Biochemist: The target is the fungal protein CipC: MSHVSQESHDQVFGTEAHQHKAKWSHELIGGAAAFEAMKAYEDHQAKNGKPDDHALAKEIFAGLAGAAIDRLVETKGLDAIEAAKAKHHAKKQTDSIYNEKFA

The starting binder is a nanobody, numbered sequentially along its chain: QVQLQESGGGLVQAGGSLRLSCAASGRTSDIFAMGWFRKAPGKEREFVAAIGMLTGTIYYADSVKGRFAFSRDNAKNTVYLQMNSLKPEDTAVYYCVAMVYVRDDGGRTGFYDYWGQGTQVTVSS

Where do they meet?

Structural biologist: On a helical surface of CipC and an adjoining loop. Target Trp24, in that loop, lies against binder Ala33, Phe37, Ala50, Val97 and Met99, while the binder's CDR1 and CDR3 cover the helix bearing target Ala32 and Phe35. Every structure and binding effect we discuss is computed, not measured.

Biochemist: Each trial is compared with the reference, the best design so far. What does Gly35Glu do to the starting binder?

Structural biologist: It is predicted to be very harmful. Gly35, in CDR1, only grazes target Trp24, and with glutamate there the binder has no reliable placement. A charged side chain probably fits badly among the nonpolar residues surrounding that indole ring.

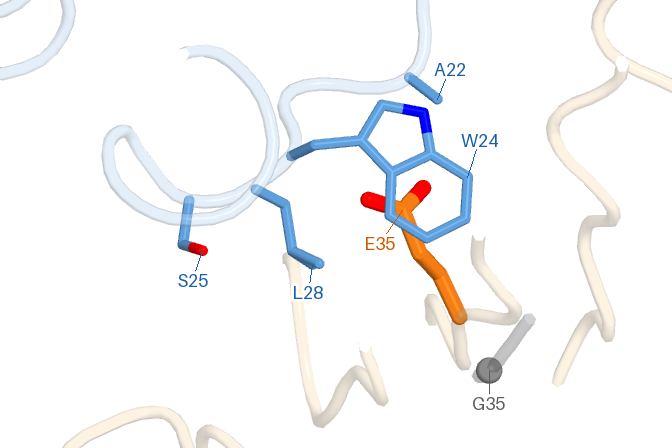
Gly35Glu overlaid on the reference pose near target Trp24 and Leu28, with the old side chain gray, the new one orange and target residues blue. Only one of the repeated predictions is pictured each time, with dashes for its possible hydrogen bonds; the description keeps to bonds found in a majority of the models.

Biochemist: And Met99Ile with Asp113His, both in CDR3?

Structural biologist: The pair is predicted to be severely harmful. Met99 rests against target Trp24, while Asp113 hydrogen-bonds to Trp24 and the Ala22 backbone and forms a salt bridge with target Lys76. The variant's position is uncertain. Histidine lacks the negative charge and isoleucine is less flexible than methionine, so either could be responsible.

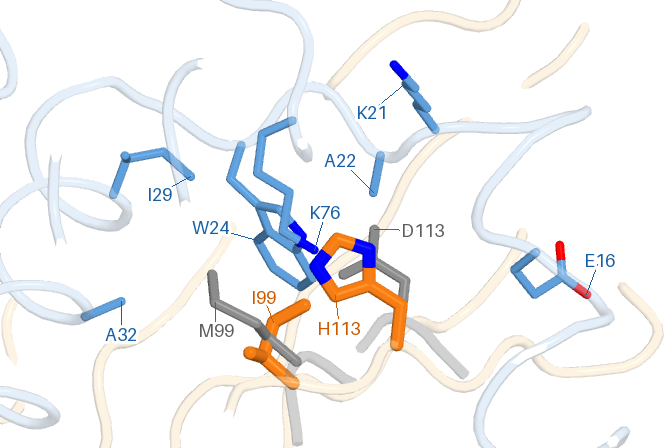
Met99Ile and Asp113His overlaid on the reference pose, with target Ala22, Trp24 and Lys76.

Biochemist: What about Phe111Tyr and Tyr112Trp?

Structural biologist: They are predicted to be harmful, though less drastically. In CDR3, Phe111 nestles among target Ala32, Phe35, Glu36 and Leu72, whereas Tyr112 just brushes target Lys76. No dependable pose emerges. Burying a hydroxyl at 111 may be costly, but so may the larger ring next door.

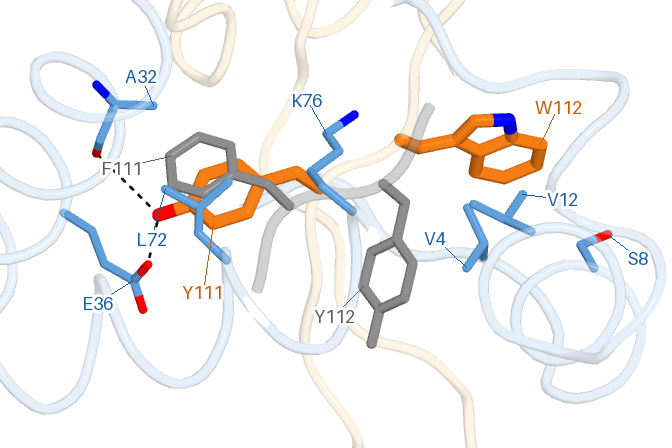
Phe111Tyr and Tyr112Trp with target Ala32, Glu36, Leu72 and Lys76.

Biochemist: How does Arg108Gln fare with Asp113Glu?

Structural biologist: That combination is predicted to be strongly harmful, leaving the binding mode unresolved. Arg108, in CDR3, has no lasting target contact to lose. Glutamate keeps the charge at 113, but its extra methylene could carry the carboxylate past its hydrogen-bond partners.

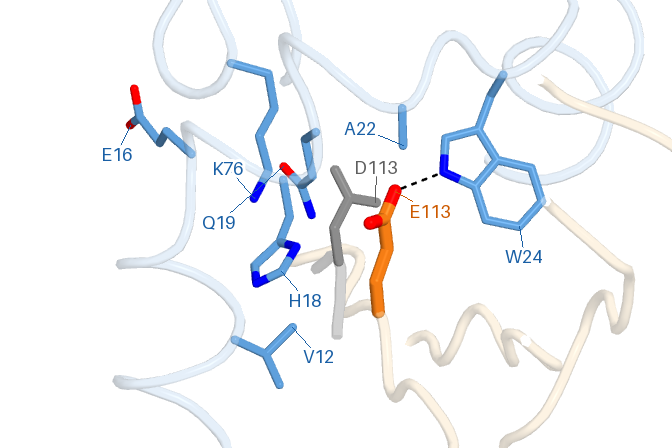
Asp113Glu with target Ala22, Trp24 and Lys76.

Biochemist: And Asp113Glu with Arg108Gly?

Structural biologist: Again the prediction is very harmful, with no settled pose. The shared glutamate is the likelier cause, although both variants also remove Arg108, which might matter to the loop itself.

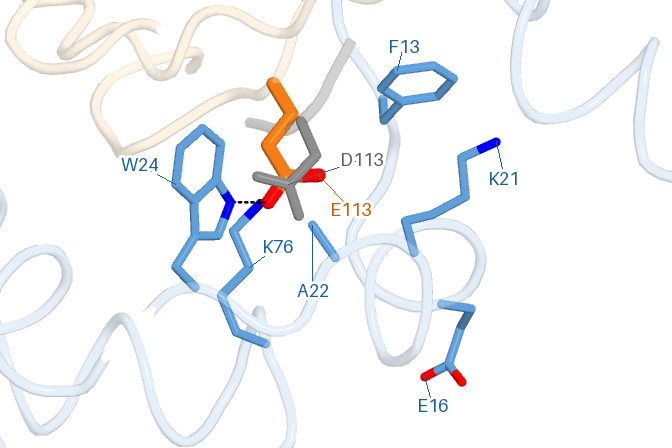
Asp113Glu with target Lys21, Ala22, Trp24 and Lys76.

Biochemist: What happens with Phe32Gln and Asp113Gly?

Structural biologist: These are predicted to be highly harmful. Phe32, in CDR1, covers target Gly31, Ala32 and Phe35, a nonpolar patch likely to suit glutamine poorly. Glycine removes the carboxylate at 113 altogether. The complex becomes too uncertain to apportion blame.

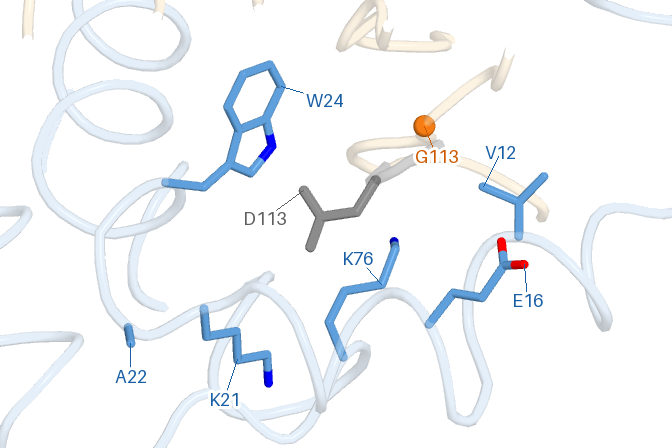
Asp113Gly with target Ala22, Trp24 and Lys76.

Biochemist: What of Tyr59Ser with Tyr112Ile?

Structural biologist: This pair is predicted to be helpful and becomes the reference. In CDR2, Tyr59 leans on target Glu27 and Leu28; serine keeps the Leu28 contact and hydrogen-bonds to target Ser25 and Glu27. Ile112 trades a glancing contact with target Lys76 for packing against Gln11 and Val12.

The pose shifts too. Binder Phe47, Asp104 and Thr109 gain contacts with target Leu28, His9 and Glu36 respectively, while binder Arg45 loses its hydrogen bond to target His20 and Trp115 its packing there. Neither substitution can take sole credit.

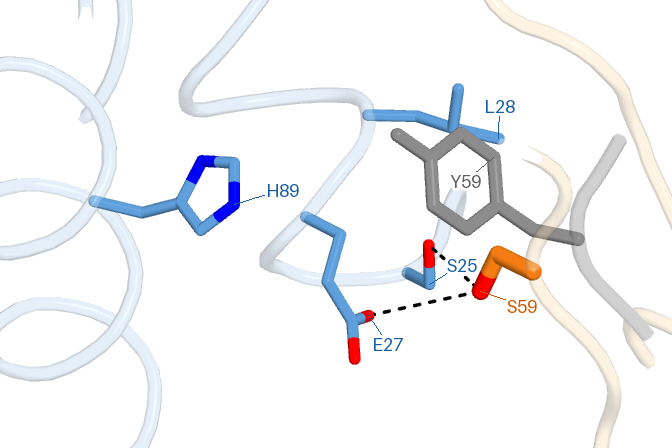
Tyr59Ser with target Ser25, Glu27 and Leu28.

Biochemist: On that reference, what do Tyr101Gln and Phe111Tyr do?

Structural biologist: They are predicted to be very harmful, and the binder finds no convincing position. Tyr101, in CDR3, spans target Met1, Phe35, Glu36 and Lys39, a surface that glutamine would struggle to cover. Phe111 touches target Ala32 and Leu72, where a hydroxyl again seems a poor match.

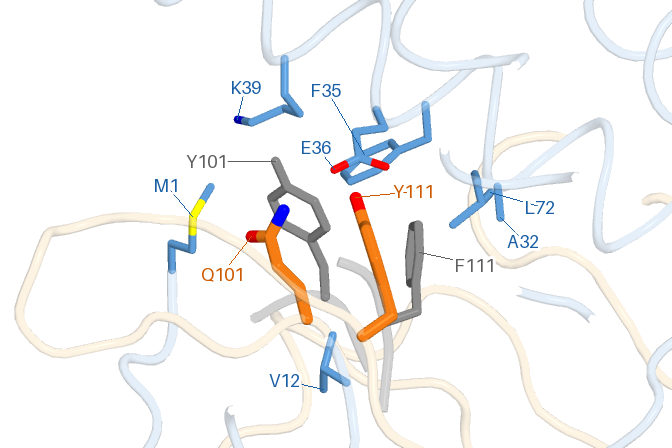
Tyr101Gln and Phe111Tyr overlaid on the reference pose, with target Ala32, Phe35, Lys39 and Leu72.

Biochemist: How about Phe32Trp with Gly110Thr?

Structural biologist: The predicted effect is strongly harmful. Trp32 keeps the phenylalanine's contacts and adds a hydrogen bond to the backbone of target Leu28. In CDR3, Thr110 loses glycine's faint contacts with target Val12, Phe13 and Glu36.

The binder moves, gaining contacts through Ala33 and Arg45 but losing those of Phe47 with target Leu28, Ser59 with Glu27 and Asp104 with His9. A local hydrogen bond may not compensate for a disturbed fit elsewhere.

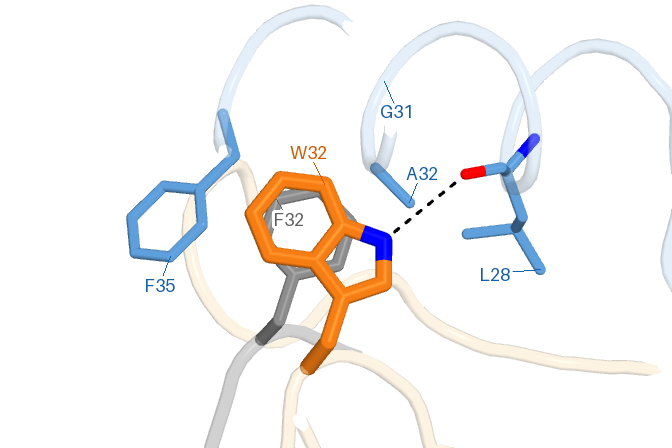
Phe32Trp with target Leu28, Gly31, Ala32 and Phe35.

Biochemist: And Tyr101Leu with Asp113Asn?

Structural biologist: Together they are predicted to be severely harmful, with no trustworthy pose. Leucine offers less surface than tyrosine to target Phe35 and Lys39. Asparagine resembles aspartate in size, but it is neutral and replaces an acceptor oxygen with a donor group, which could upset the hydrogen bonds to target Ala22 and Trp24.

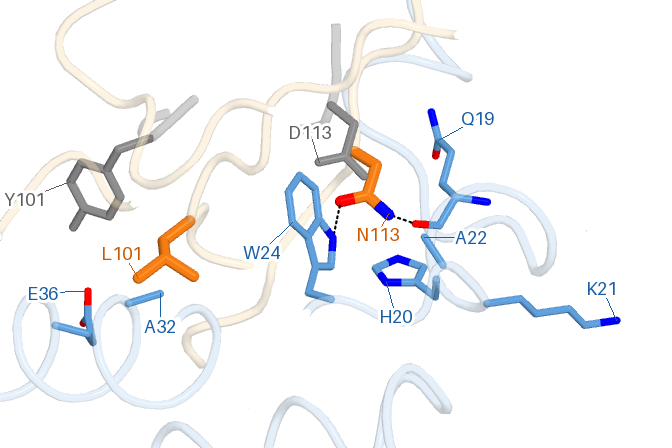
Tyr101Leu and Asp113Asn with target Ala22, Trp24 and Glu36.

Biochemist: What does Ser59Tyr do alongside Gly110Asp?

Structural biologist: It is predicted to be a helpful combination, and both substitutions enter the reference. The restored Tyr59 gives up serine's hydrogen bonds and lies against target Glu27 and Leu28. Asp110 forms a salt bridge with target Arg71, where glycine had only marginal contacts. The pose shifts, and binder Asp104 leaves target His9.

The charge pair is a plausible contributor, though it isn't isolated. Serine at 59 appears dispensable, hinting that Ile112 mattered in the earlier gain.

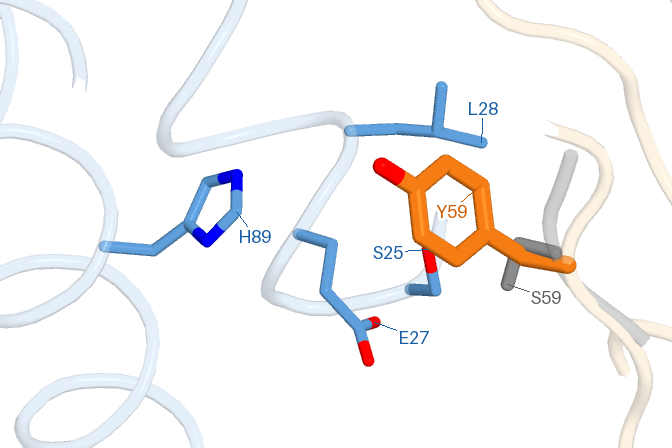
Ser59Tyr with target Ser25, Glu27 and Leu28.

Biochemist: What about Thr109Phe alone?

Structural biologist: It is predicted to be helpful and is carried forward. Thr109, in CDR3, hydrogen-bonds to target Glu36. Phenylalanine instead fits against target Glu36, Ala68 and Arg71, and its backbone hydrogen-bonds to Arg71. Glu36 loses contact with binder Phe111 but gains a hydrogen bond from Tyr101.

This gain belongs to one substitution. The ring probably buries Ala68 and the hydrocarbon stems of the two charged residues, so even a charged patch can welcome a nonpolar side chain.

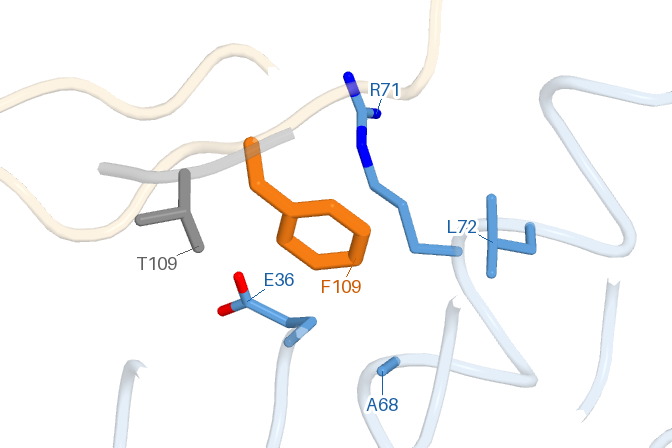
Thr109Phe with target Glu36, Ala68, Arg71 and Leu72.

Biochemist: And Ile112Lys?

Structural biologist: That is predicted to be very harmful, although neither isoleucine nor lysine now holds a persistent target contact. Binder Arg108 comes close to target Arg71, pairing like charges. Extra positive charge or an altered CDR3 shape might be at fault, but direct contacts don't explain so large an effect.

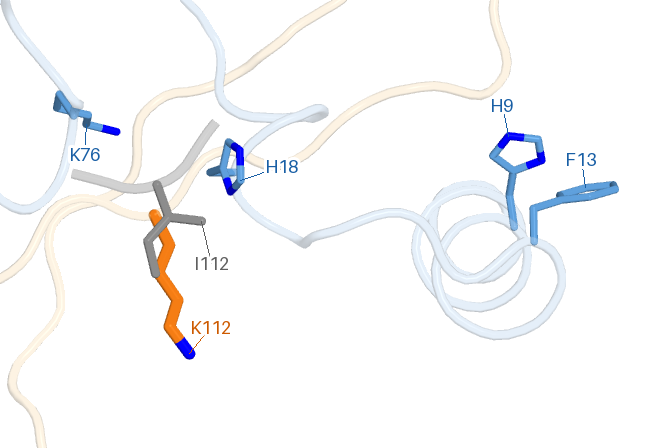
Ile112Lys with target Phe13, His18 and Lys76.

Biochemist: How do Tyr59Asn and Phe111Pro fare?

Structural biologist: They are predicted to be strongly harmful. Asn59 retains contact with target Glu27 and Leu28 and adds a hydrogen bond to Glu27. Pro111 keeps target Leu72 but loses Ala32 and the reference's backbone hydrogen bond to Lys76.

Elsewhere, binder Thr55 and Met99 gain contacts, but Phe32 and Leu54 leave target Gly31, Arg103 loses its salt bridge with target Asp43, and Arg108 approaches target Arg71. Since position 59 accepted serine earlier, I suspect the proline, which removes a ring and constrains the loop.

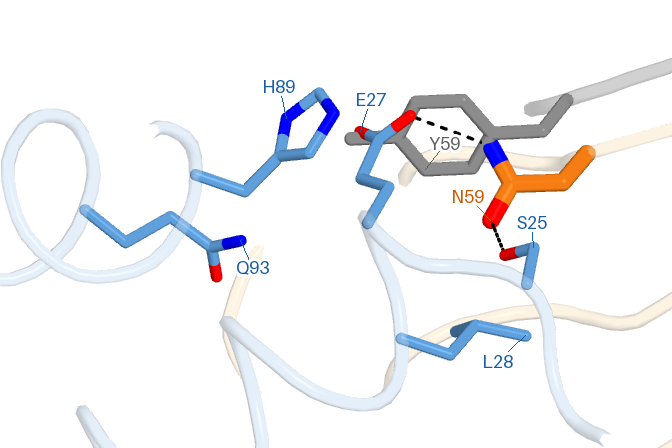
Tyr59Asn with target Ser25, Glu27 and Leu28.

Biochemist: What does Gly52Met do?

Structural biologist: It is predicted to be harmless but no real improvement, so the reference stays. Gly52, in CDR2, skims target Leu28, while methionine reaches target Gly31. However, binder Leu54 loses Gly31 and Ala33 loses target Trp24, so the gain and losses may simply cancel.

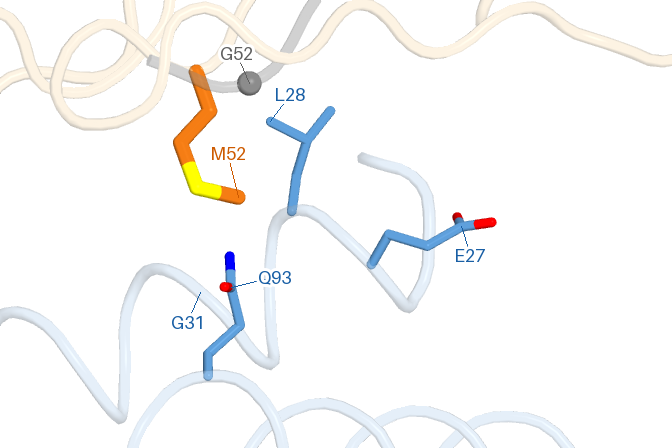
Gly52Met with target Glu27, Leu28 and Gly31.

Biochemist: And Asp110Glu with Asp113Asn?

Structural biologist: The prediction is severely harmful, with the pose undetermined. In this reference Asp110 no longer pairs with target Arg71 and only brushes Thr75, whereas Asp113 engages target Ala22, Trp24 and Lys76. Neutralizing 113 therefore seems the more damaging change.

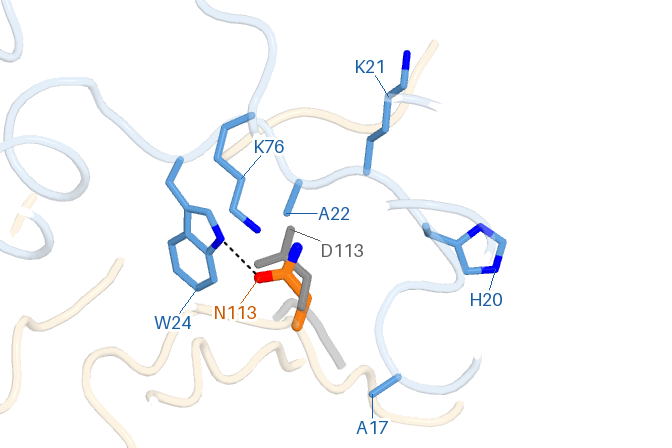
Asp113Asn with target Ala22, Trp24 and Lys76.

Biochemist: What about Tyr59Asn with Tyr101Trp?

Structural biologist: These are predicted to be very harmful, and no credible arrangement emerges. Tryptophan is bulkier and lacks the hydroxyl of Tyr101, which now hydrogen-bonds to target Glu36 while lying along Phe35 and Lys39. Asparagine also removes the ring over target Leu28 and features in two harmful pairs, so it can't be cleared.

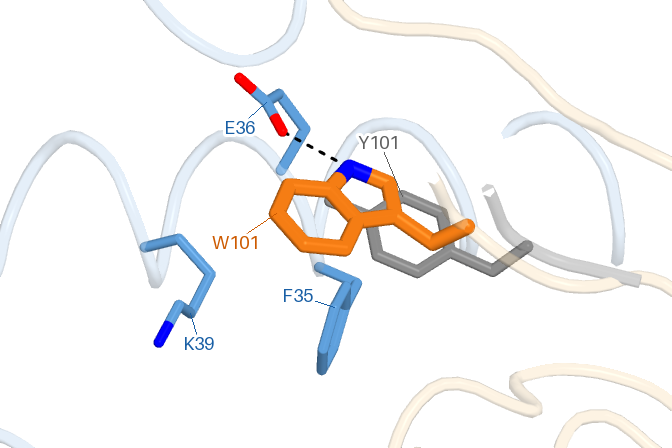
Tyr101Trp with target Phe35, Glu36 and Lys39.

Biochemist: Which design is best overall?

Structural biologist: The one carrying Thr109Phe, Gly110Asp and Tyr112Ile: QVQLQESGGGLVQAGGSLRLSCAASGRTSDIFAMGWFRKAPGKEREFVAAIGMLTGTIYYADSVKGRFAFSRDNAKNTVYLQMNSLKPEDTAVYYCVAMVYVRDDGGRFDFIDYWGQGTQVTVSS

It is predicted to bind far better than the start, with moderate confidence in the modelled interface.

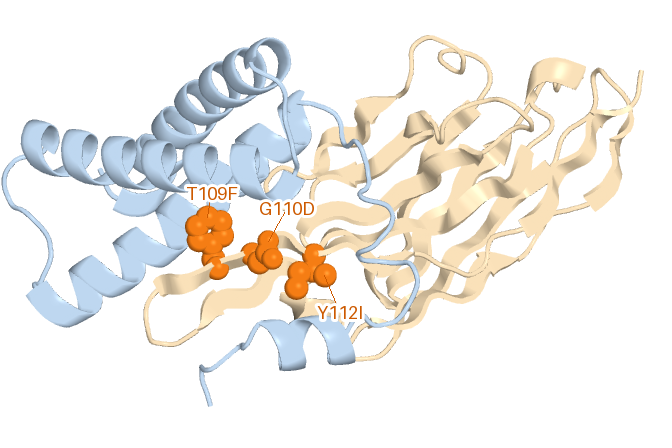
The whole final complex, with the target pale blue, the binder pale orange and side chains that differ from the start as orange spheres.

Biochemist: So what does this target want from a binder?

Structural biologist: The predictions favor a nonpolar cradle for target Trp24, built from binder Ala33, Phe37, Ala50, Val97 and Met99, with glycine kept at 35. They also favor aspartate at 113, linking target Ala22, Trp24 and Lys76. Every variant replacing it is predicted to be very harmful, though each has a second substitution.

Along the helices they favor aromatic rings: binder Phe32 over target Gly31 and Phe35, Tyr101 beside Glu36 and Lys39, Phe111 against Ala32 and Leu72, and Phe109 against Ala68 and Arg71, the only gain isolated. Binder Phe47 and Tyr59 cover target Leu28, Arg103 pairs with Glu36 and Asp43, and Trp115 holds His20. Asp110 and Ile112 accompany predicted gains but end with little direct contact.

The predictions argue against glutamate at 35 and lysine at 112 and, less conclusively, against replacing Asp113 or the rings at 32, 101 and 111, even with close chemical relatives.